A tryptophan in a loop of this cupin, a protein from Burkholderiales, offers a binder its broad, flat ring. Nearby lie methionines, a stretch of very small residues, and several positive side chains. Here we follow a 94-residue helical minibinder as it is edited against that surface. All the structures and binding effects below come from computation, and none has been measured.

The target sequence: MSHFSFARSASLVALAMIPMASWAIHGAEGVEWGAPPPVLAKGAKFAVLLGDPNQPGPYVVRLSVPAGYRVLPHWHSQAENVTVISGTVMIGMGDKWDSKALKVQKAGSFGSIPAKTNHFAMFKVPTVIQIHGEGPFDLNYVDPADDPQKAYK

The starting binder: SEFEEKADELYDLAEALLAGDDLDDDDADELLAALQEFVRAYDEEFDDDDFDDDDINHVIVDMYDILYDMQEDNIEGLRRFYFLFLRFLRLVFQ

Modelled complex:
């Protein structure tokens, strides 16, 4: 007499490793603030949300600055796409600091500064901006003496 | 209002420093902190669209620039700062 009973005793309950989602989701409290690029004056904080701003490829970063912080006339090799997350930035175009050329951009504002375009900024109140674009994200002062790295006597 | 309180604090500080003989790095830092609080209180109380923002924003920028460009014992920079602060108050209260 042959038995054709198939007992369901398979222990194939393997612990399935679900591939980790590659999405990088950052809540406001999840932003990891660190030191800014050394080309920026002291007082800023910098966070990388996506990519590597020092390399070619898409990036997203944030900059947090105190009230009155300024970035003297400079340009970037790539276009800079700026979103004001909180606070107020005043942005001017040109190769020389001119307070009368500054235009106010409140939270929610977006602007794109073309590659190799001289501009400058002051932040009226404590401000967070988000910058995104195609790397590398560099910063080149119109006057090399404005670079804090070059402030040696 | 909080704006009027911060205006009084900045006024009193600037006058006290003008009456003194010396300015040091702590004085410049204290003045910068008072300016930051004054500008914050202004920004919270007034909508930028309610005034001629270009004039007030230019004064704000010039006040910060004086403090950043002020050398350690710079009484002339302090006088220019005080003059701009009084101009700020005239623009808001007139």
């Amino acid at each position: 007499m042959s038995h054709f009973s198939f007992a369901r005793s398979a222990s194939l309950v393997a612990l399935a490793m679900i591939p980790m989602a590659s999405w990088a989701i950052h809540g406001a409290e999840g932003v990891e603030w660190g030191a800014p690029p050394p080309v920026l004056a002291k007082g800023a904080k910098f966070a990388v949300l996506l990519g590597d701003p020092n390399q070619p490829g898409p990036y997203v970063v944030r900059l947090s600055v105190p009230a009155g912080y300024r970035v003297l006339p400079h340009w970037h090799s790539q276009a800079e796409n700026v979103t004001v997350i909180s606070g107020t930035v005043m942005i001017g175009m040109g190769d020389k600091w001119d307070s009368k050329a500054l235009k106010v951009q409140k939270a929610g504002s977006f602007g794109s500064i073309p590659a190799k375009t001289n501009h400058f900024a002051m932040f009226k109140v404590p401000t967070v901006i988000q910058i995104h674009g195609e790397g590398p994200f560099d910063l080149n002062y119109v006057d090399p003496a404005d670079d804090p790295q070059k402030a040696y006597k | 209002s909080e704006f009027e309180e911060k205006a009084d604090e900045l006024y009193d500080l600037a006058e006290a420093l003008l009456a003194g003989d010396d300015l040091d790095d702590d004085d410049a830092d204290e003045l910068l902190a008072a300016l930051q609080e004054f500008v914050r209180a202004y920004d919270e109380e007034f909508d930028d669209d309610d005034f001629d923002d270009d004039d007030i924003n230019h004064v704000i920028v010039d006040m910060y620039d004086i403090l950043y460009d002020m050398q350690e014992d710079n009484i002339e920079g302090l006088r220019r700062f005080y003059f701009l602060f009084l101009r700020f108050l005239r623009l808001v209260f007139q």

That tryptophan is the target's W97. The binder's third helix runs past it, placing V61 against the target's M90, S99, L102 and M122, Y64 against A67, G68 and M122, and D65 and D69 opposite R70. The second helix and the following loop reach A67, K106, K124 and V125. Each design is built on the best one so far, the baseline, and compared with it.

H58A+Y64I scores far below the baseline. In the starting design, H58 rests against the target's K100 and the ring of Y64 covers A67, G68 and M122. Alanine has little reach, and branched isoleucine is a poor copy of a flat ring. The model cannot place this variant reliably, so neither edit can be singled out.

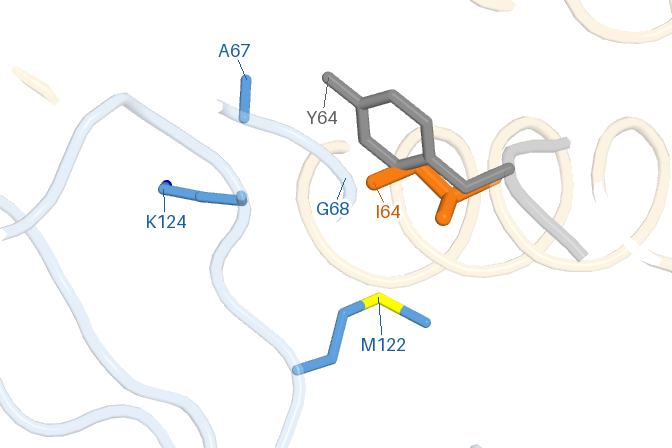
Y64I beside the target's A67, G68 and M122, with the old side chain in gray, the new one in orange and target residues in blue. Here and below, any dashes link polar atoms that lie close in one sampled model; some don't hold up in repeat predictions, and the text doesn't count them.

With D48Y+N57W+V61I+Y68L, predicted binding is much weaker, and again no trustworthy complex emerges. The baseline's N57 hydrogen bonds to the target's K124, and its Y68 to the backbone of the target's G68. Tryptophan at 57 and leucine at 68 are unlikely to preserve those bonds. The other edits remove a negative charge beside K106 and add bulk beside M122.

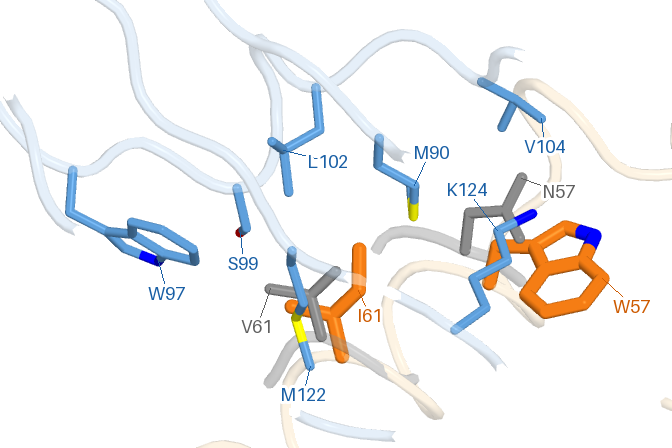
V61I and N57W near the target's M90, V104, M122 and K124.

V61Q+Y64V is expected to be a much weaker binder. Glutamine brings a longer, polar side chain to the largely greasy patch of the target's M90, L102 and M122, while valine replaces the ring over A67 and G68. Either could hurt, but the binding mode is too uncertain to tell.

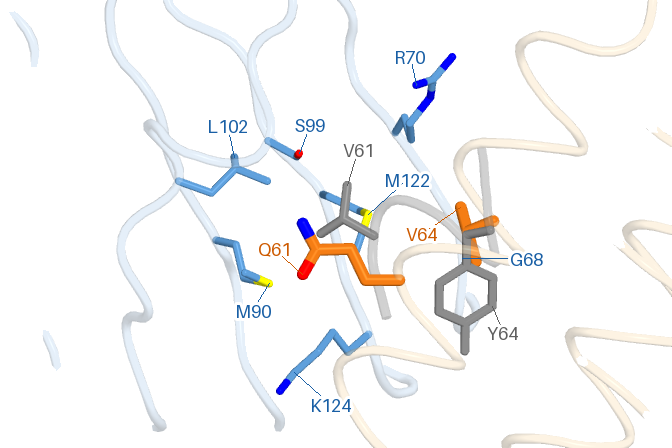
Y64V and V61Q with the target's G68, M90, L102 and M122.

Predicted affinity is far lower for R40M+Y42M+D43Q+V61L. L61 touches the same target residues as valine did, M40 picks up P126, and M42 has no lasting contact. The binder's F51 even gains a hold on K124 and V125. The clearest loss is the salt bridge from the binder's D43 to K124, which neutral glutamine cannot make. Extra packing may be poor compensation for that charge pair.

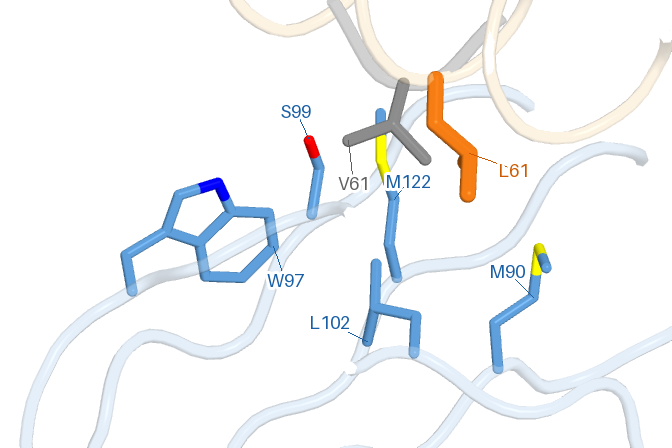
V61L among the target's M90, W97, S99, L102 and M122.

D43N+Y64L+Y68F+D69E scores well below the baseline, with no dependable placement on the target. The edits look mild, but they remove the charge that pairs with the target's K124, the ring over A67 and the hydroxyl near the G68 backbone. They also lengthen an acid that already reaches R70.

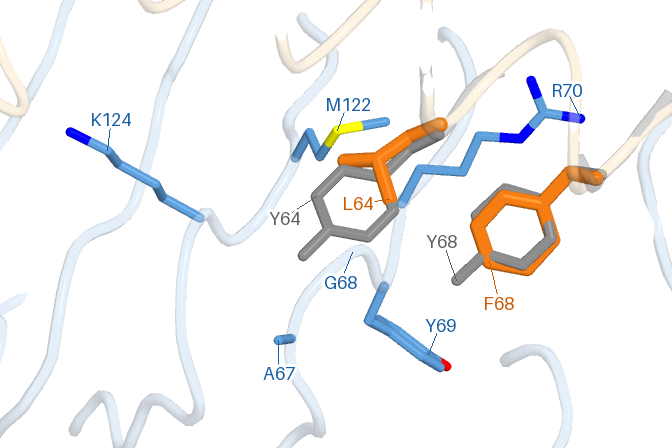
Y68F and Y64L, laid onto the baseline's pose, near the target's A67, G68, R70 and M122.

For V61G+D69E, predicted binding is also much weaker. Glycine gives up the side chain that meets the target's M90, L102 and M122, and it tends to destabilize helices. Glutamate keeps the charge facing R70 but changes its reach. These remain possible explanations, since the model settles on no convincing arrangement.

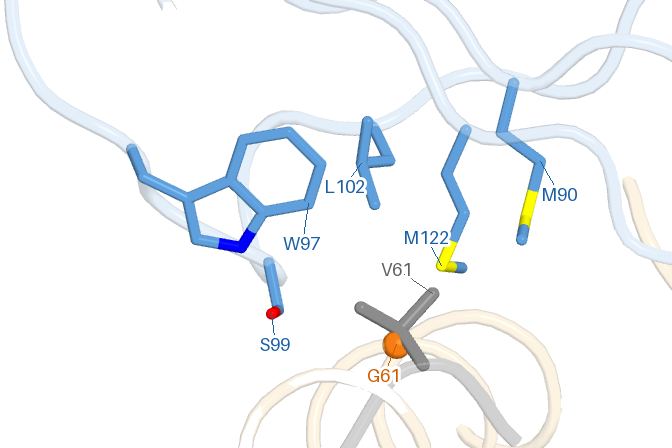
V61G beside the target's M90, L102 and M122.

R40I+Y64F is expected to be a much stronger binder. R40 only grazed the target's V125, whereas I40 packs against A67 and P126. A compact hydrocarbon plausibly suits those nonpolar residues better than an arginine close to the positive K124. F64 keeps tyrosine's contacts with A67, G68 and M122, suggesting that the hydroxyl is dispensable. Elsewhere, the binder's D52 now touches V104 and its V61 reaches W97. The credit cannot be divided between the edits, and both enter the new baseline.

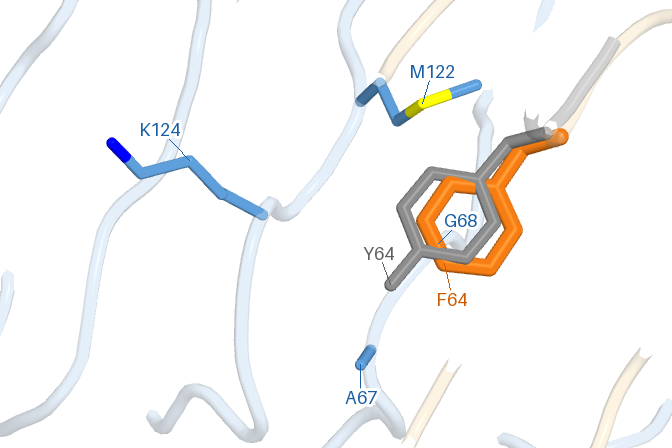
Y64F against the target's A67, G68 and M122.

D62E+F64H scores far below this baseline. D62 hydrogen bonds to the target's S99, but the longer glutamate merely brushes S99 and K100. Histidine holds on to M122 and loses A67 and G68, and the binder's Y68 also stops packing on G68. A smaller, more polar ring seems to cover this patch less well.

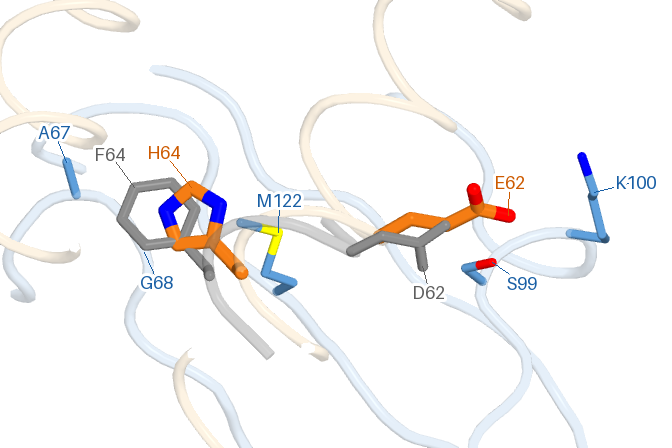
F64H and D62E with the target's A67, G68, S99, K100 and M122.

With E37N+D43Q+D47G+N74D, predicted affinity is much lower. Binder positions 37 and 74 make no steady contact before or after, and G47 loses only a faint touch on the target's K106. Q43 still packs on V125 but gives up the salt bridge to K124, and the binder's V39 loses K124 too. A new salt bridge from D52 to K106 does not rescue the design, which again casts suspicion on neutralizing position 43.

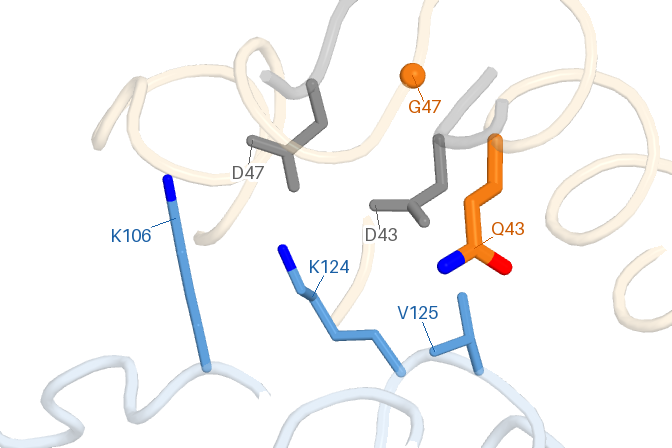
D43Q and D47G near the target's K106, K124 and V125.

A28R+V61A+D65N+N74D scores above the baseline. Alanine at 61 keeps only M122 of valine's target partners. N65 trades the salt bridge to R70 for a hydrogen bond and still packs on W97, though its hydrogen bond to that residue is gone. Meanwhile the binder's H58 gains packing on S99 and a hydrogen bond to its backbone. Positions 28 and 74 stay clear of the target. Perhaps the smaller side chain at 61 lets the helix settle differently, but the contacts do not fully explain the gain. All four edits carry forward into the baseline.

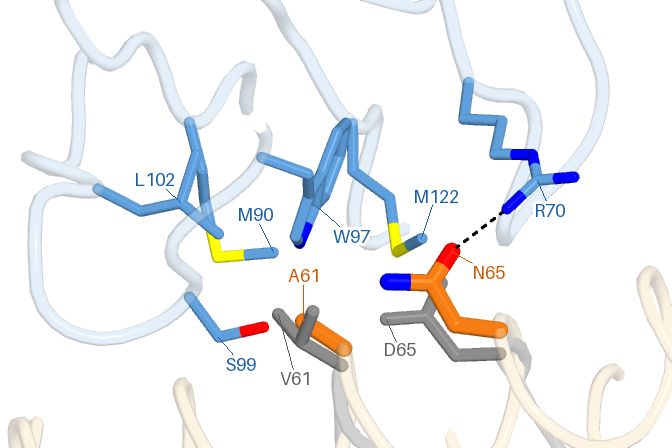
V61A and D65N with the target's R70, M90, W97 and M122.

F51D+D54Q leaves predicted binding about the same. The binder's loop position 51 has no steady target contact with either side chain, and Q54 only skims L102 and K103. H58 loses its hydrogen bond to the S99 backbone, so that bond alone seems to count for little. The baseline stays.

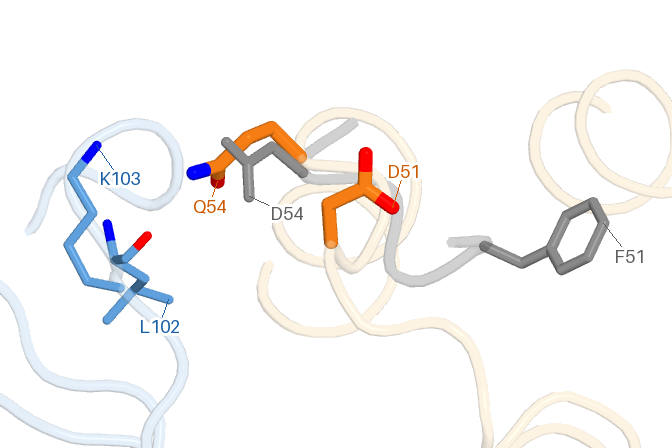
F51D and D54Q near the target's L102 and K103, with the old binder laid onto the new pose.

D43Q+D54Q is expected to be a far weaker binder. The binder shifts to a different pose, where Q43 hydrogen bonds to the target's T88 and packs on K124 without a salt bridge. Q54 makes no steady contact. Since D54Q was tolerated in the previous design, D43Q is the likelier cause, and the charge pair may help fix the binder's position.

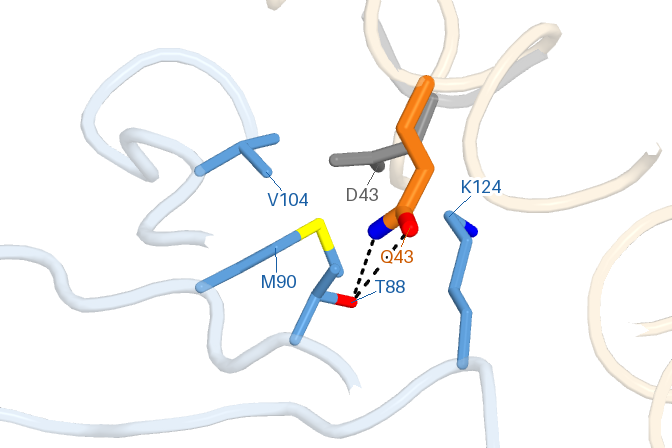
D43Q near the target's T88 and K124, with the old binder laid onto the new pose.

Predicted affinity is much lower with Q36F+F64V. Valine at 64 retains the target's M122 but no longer reaches A67 or G68. The new ring at 36 packs on both, at the cost of glutamine's hydrogen bond to the A67 backbone. Moving an aromatic to the neighboring helix apparently does not replace the original arrangement, even with new polar contacts from the binder's D54 and H58.

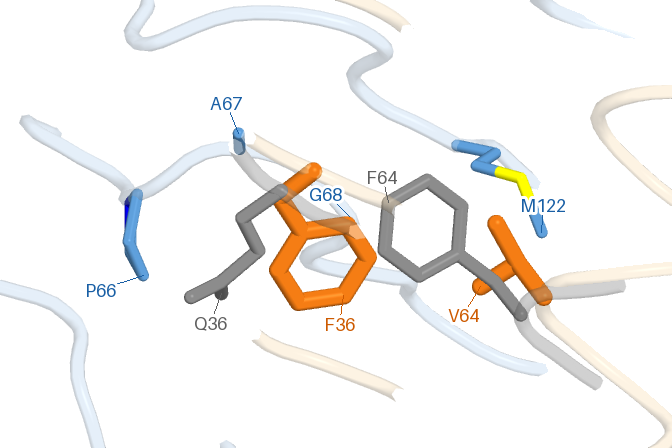
F64V and Q36F around the target's A67, G68 and M122.

D62E+F64W+N65A+Y68F scores far below the baseline. This time E62 keeps the hydrogen bond to the target's S99, and W64 meets the same residues as phenylalanine, although the binder's I40 loses A67. The more visible damage is around the target's R70. A65 cannot hydrogen bond to it and hardly touches W97, while F68 loses both the R70 packing and the bond to the G68 backbone. Those losses could explain the drop, as could tryptophan's bulk.

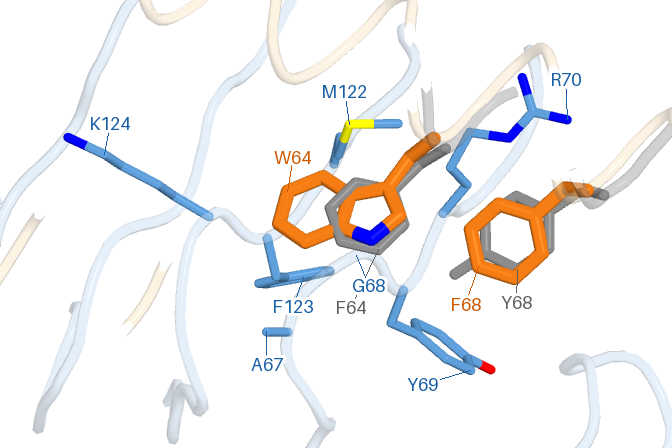
F64W and Y68F with the target's A67, G68, R70 and M122.

For D52E+N57D+I60T+D62F, predicted binding is much weaker, and the complex is too uncertain to read. In the baseline, D52 and I60 make only glancing contacts, while N57 and D62 hydrogen bond to the target's K124 and S99. Phenylalanine cannot preserve the S99 bond. Aspartate at 57 might seem a natural partner for lysine, but it would also sit against nonpolar M90.

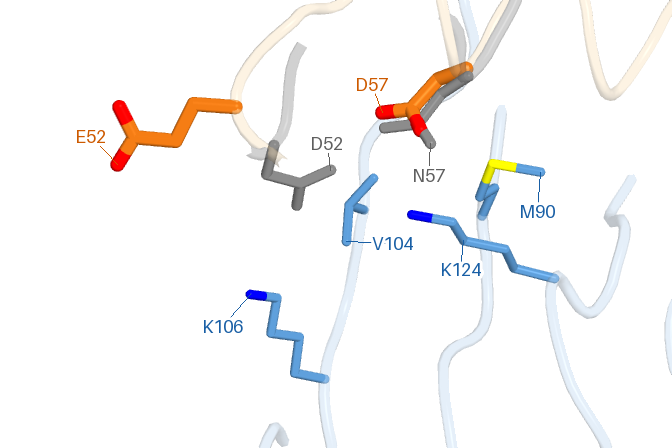
N57D and D52E, laid onto the baseline's pose, near the target's M90, V104, K106 and K124.

D47E+A61G+Y68F+D69M is expected to be a much weaker binder, and no reliable pose is found. D47 was barely involved, but the other edits remove the methyl group on the target's M122, the hydroxyl near the G68 backbone and the acid paired with R70. Glycine at 61 has now appeared in another poor design, so small may have a limit here.

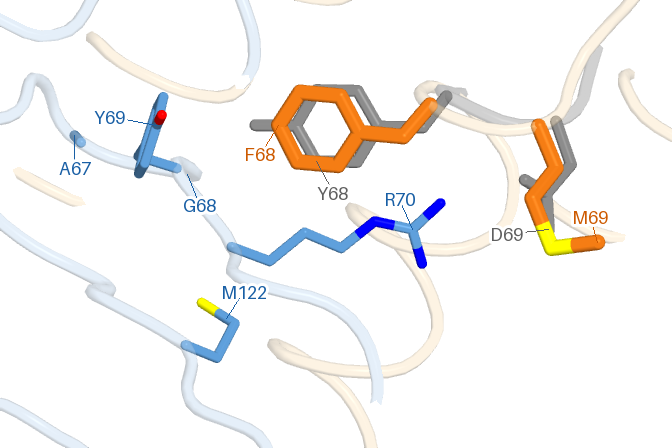
Y68F and D69M beside the target's G68, R70 and M122.

D25G+L35A scores about level with the baseline. Both positions lie in the binder's second helix and have no steady target contact before or after, which fits the lack of change. The binder's Y68 gains a hydrogen bond to the backbone of the target's Y69, and F64 loses its packing on A67. Neither edit is kept.

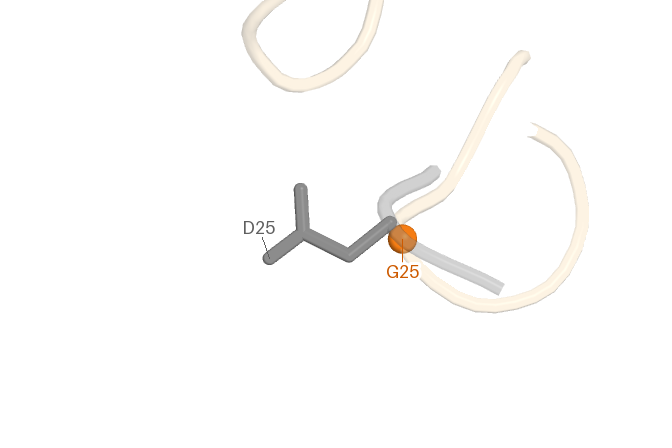
D25G, with no target residue close enough to be drawn.

The best design overall is therefore the baseline carrying A28R+R40I+V61A+Y64F+D65N+N74D, and its predicted binding is far stronger than that of the start.

Its sequence: SEFEEKADELYDLAEALLAGDDLDDDDRDELLAALQEFVIAYDEEFDDDDFDDDDINHVIADMFNILYDMQEDDIEGLRRFYFLFLRFLRLVFQ

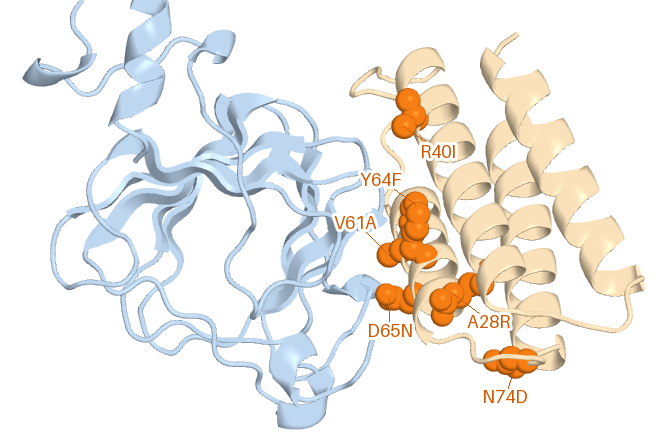
The final complex, with the target in pale blue, the binder in pale orange and side chains that differ from the start as orange spheres.

Because the edits came in groups, what this target wants has to be inferred from patterns. The predictions favor a nonpolar center, with phenylalanine at binder position 64 over the target's A67, G68 and M122, isoleucine at 40 against A67 and P126, and alanine at 61 on M122. Designs with an aliphatic residue, histidine or tryptophan at 64 all score lower, as do those with glycine or anything larger than valine at 61.

Around that center, the predictions favor well-placed polar groups. The best-supported is the binder's D43, paired with the target's K124. At the other end, the binder's Y68 bonds to the G68 backbone, D69 pairs with R70, and N65 bonds to R70 while resting on W97. The binder's Q36, N57, H58 and D62 add hydrogen bonds to A67, K124 and S99, and its acidic loop supplies D49 to K106. The changes to avoid, on these predictions, are neutralizing 43, removing the hydroxyl at 68, replacing the short acids at 62 and 69, and trading these polar contacts for extra hydrophobic bulk.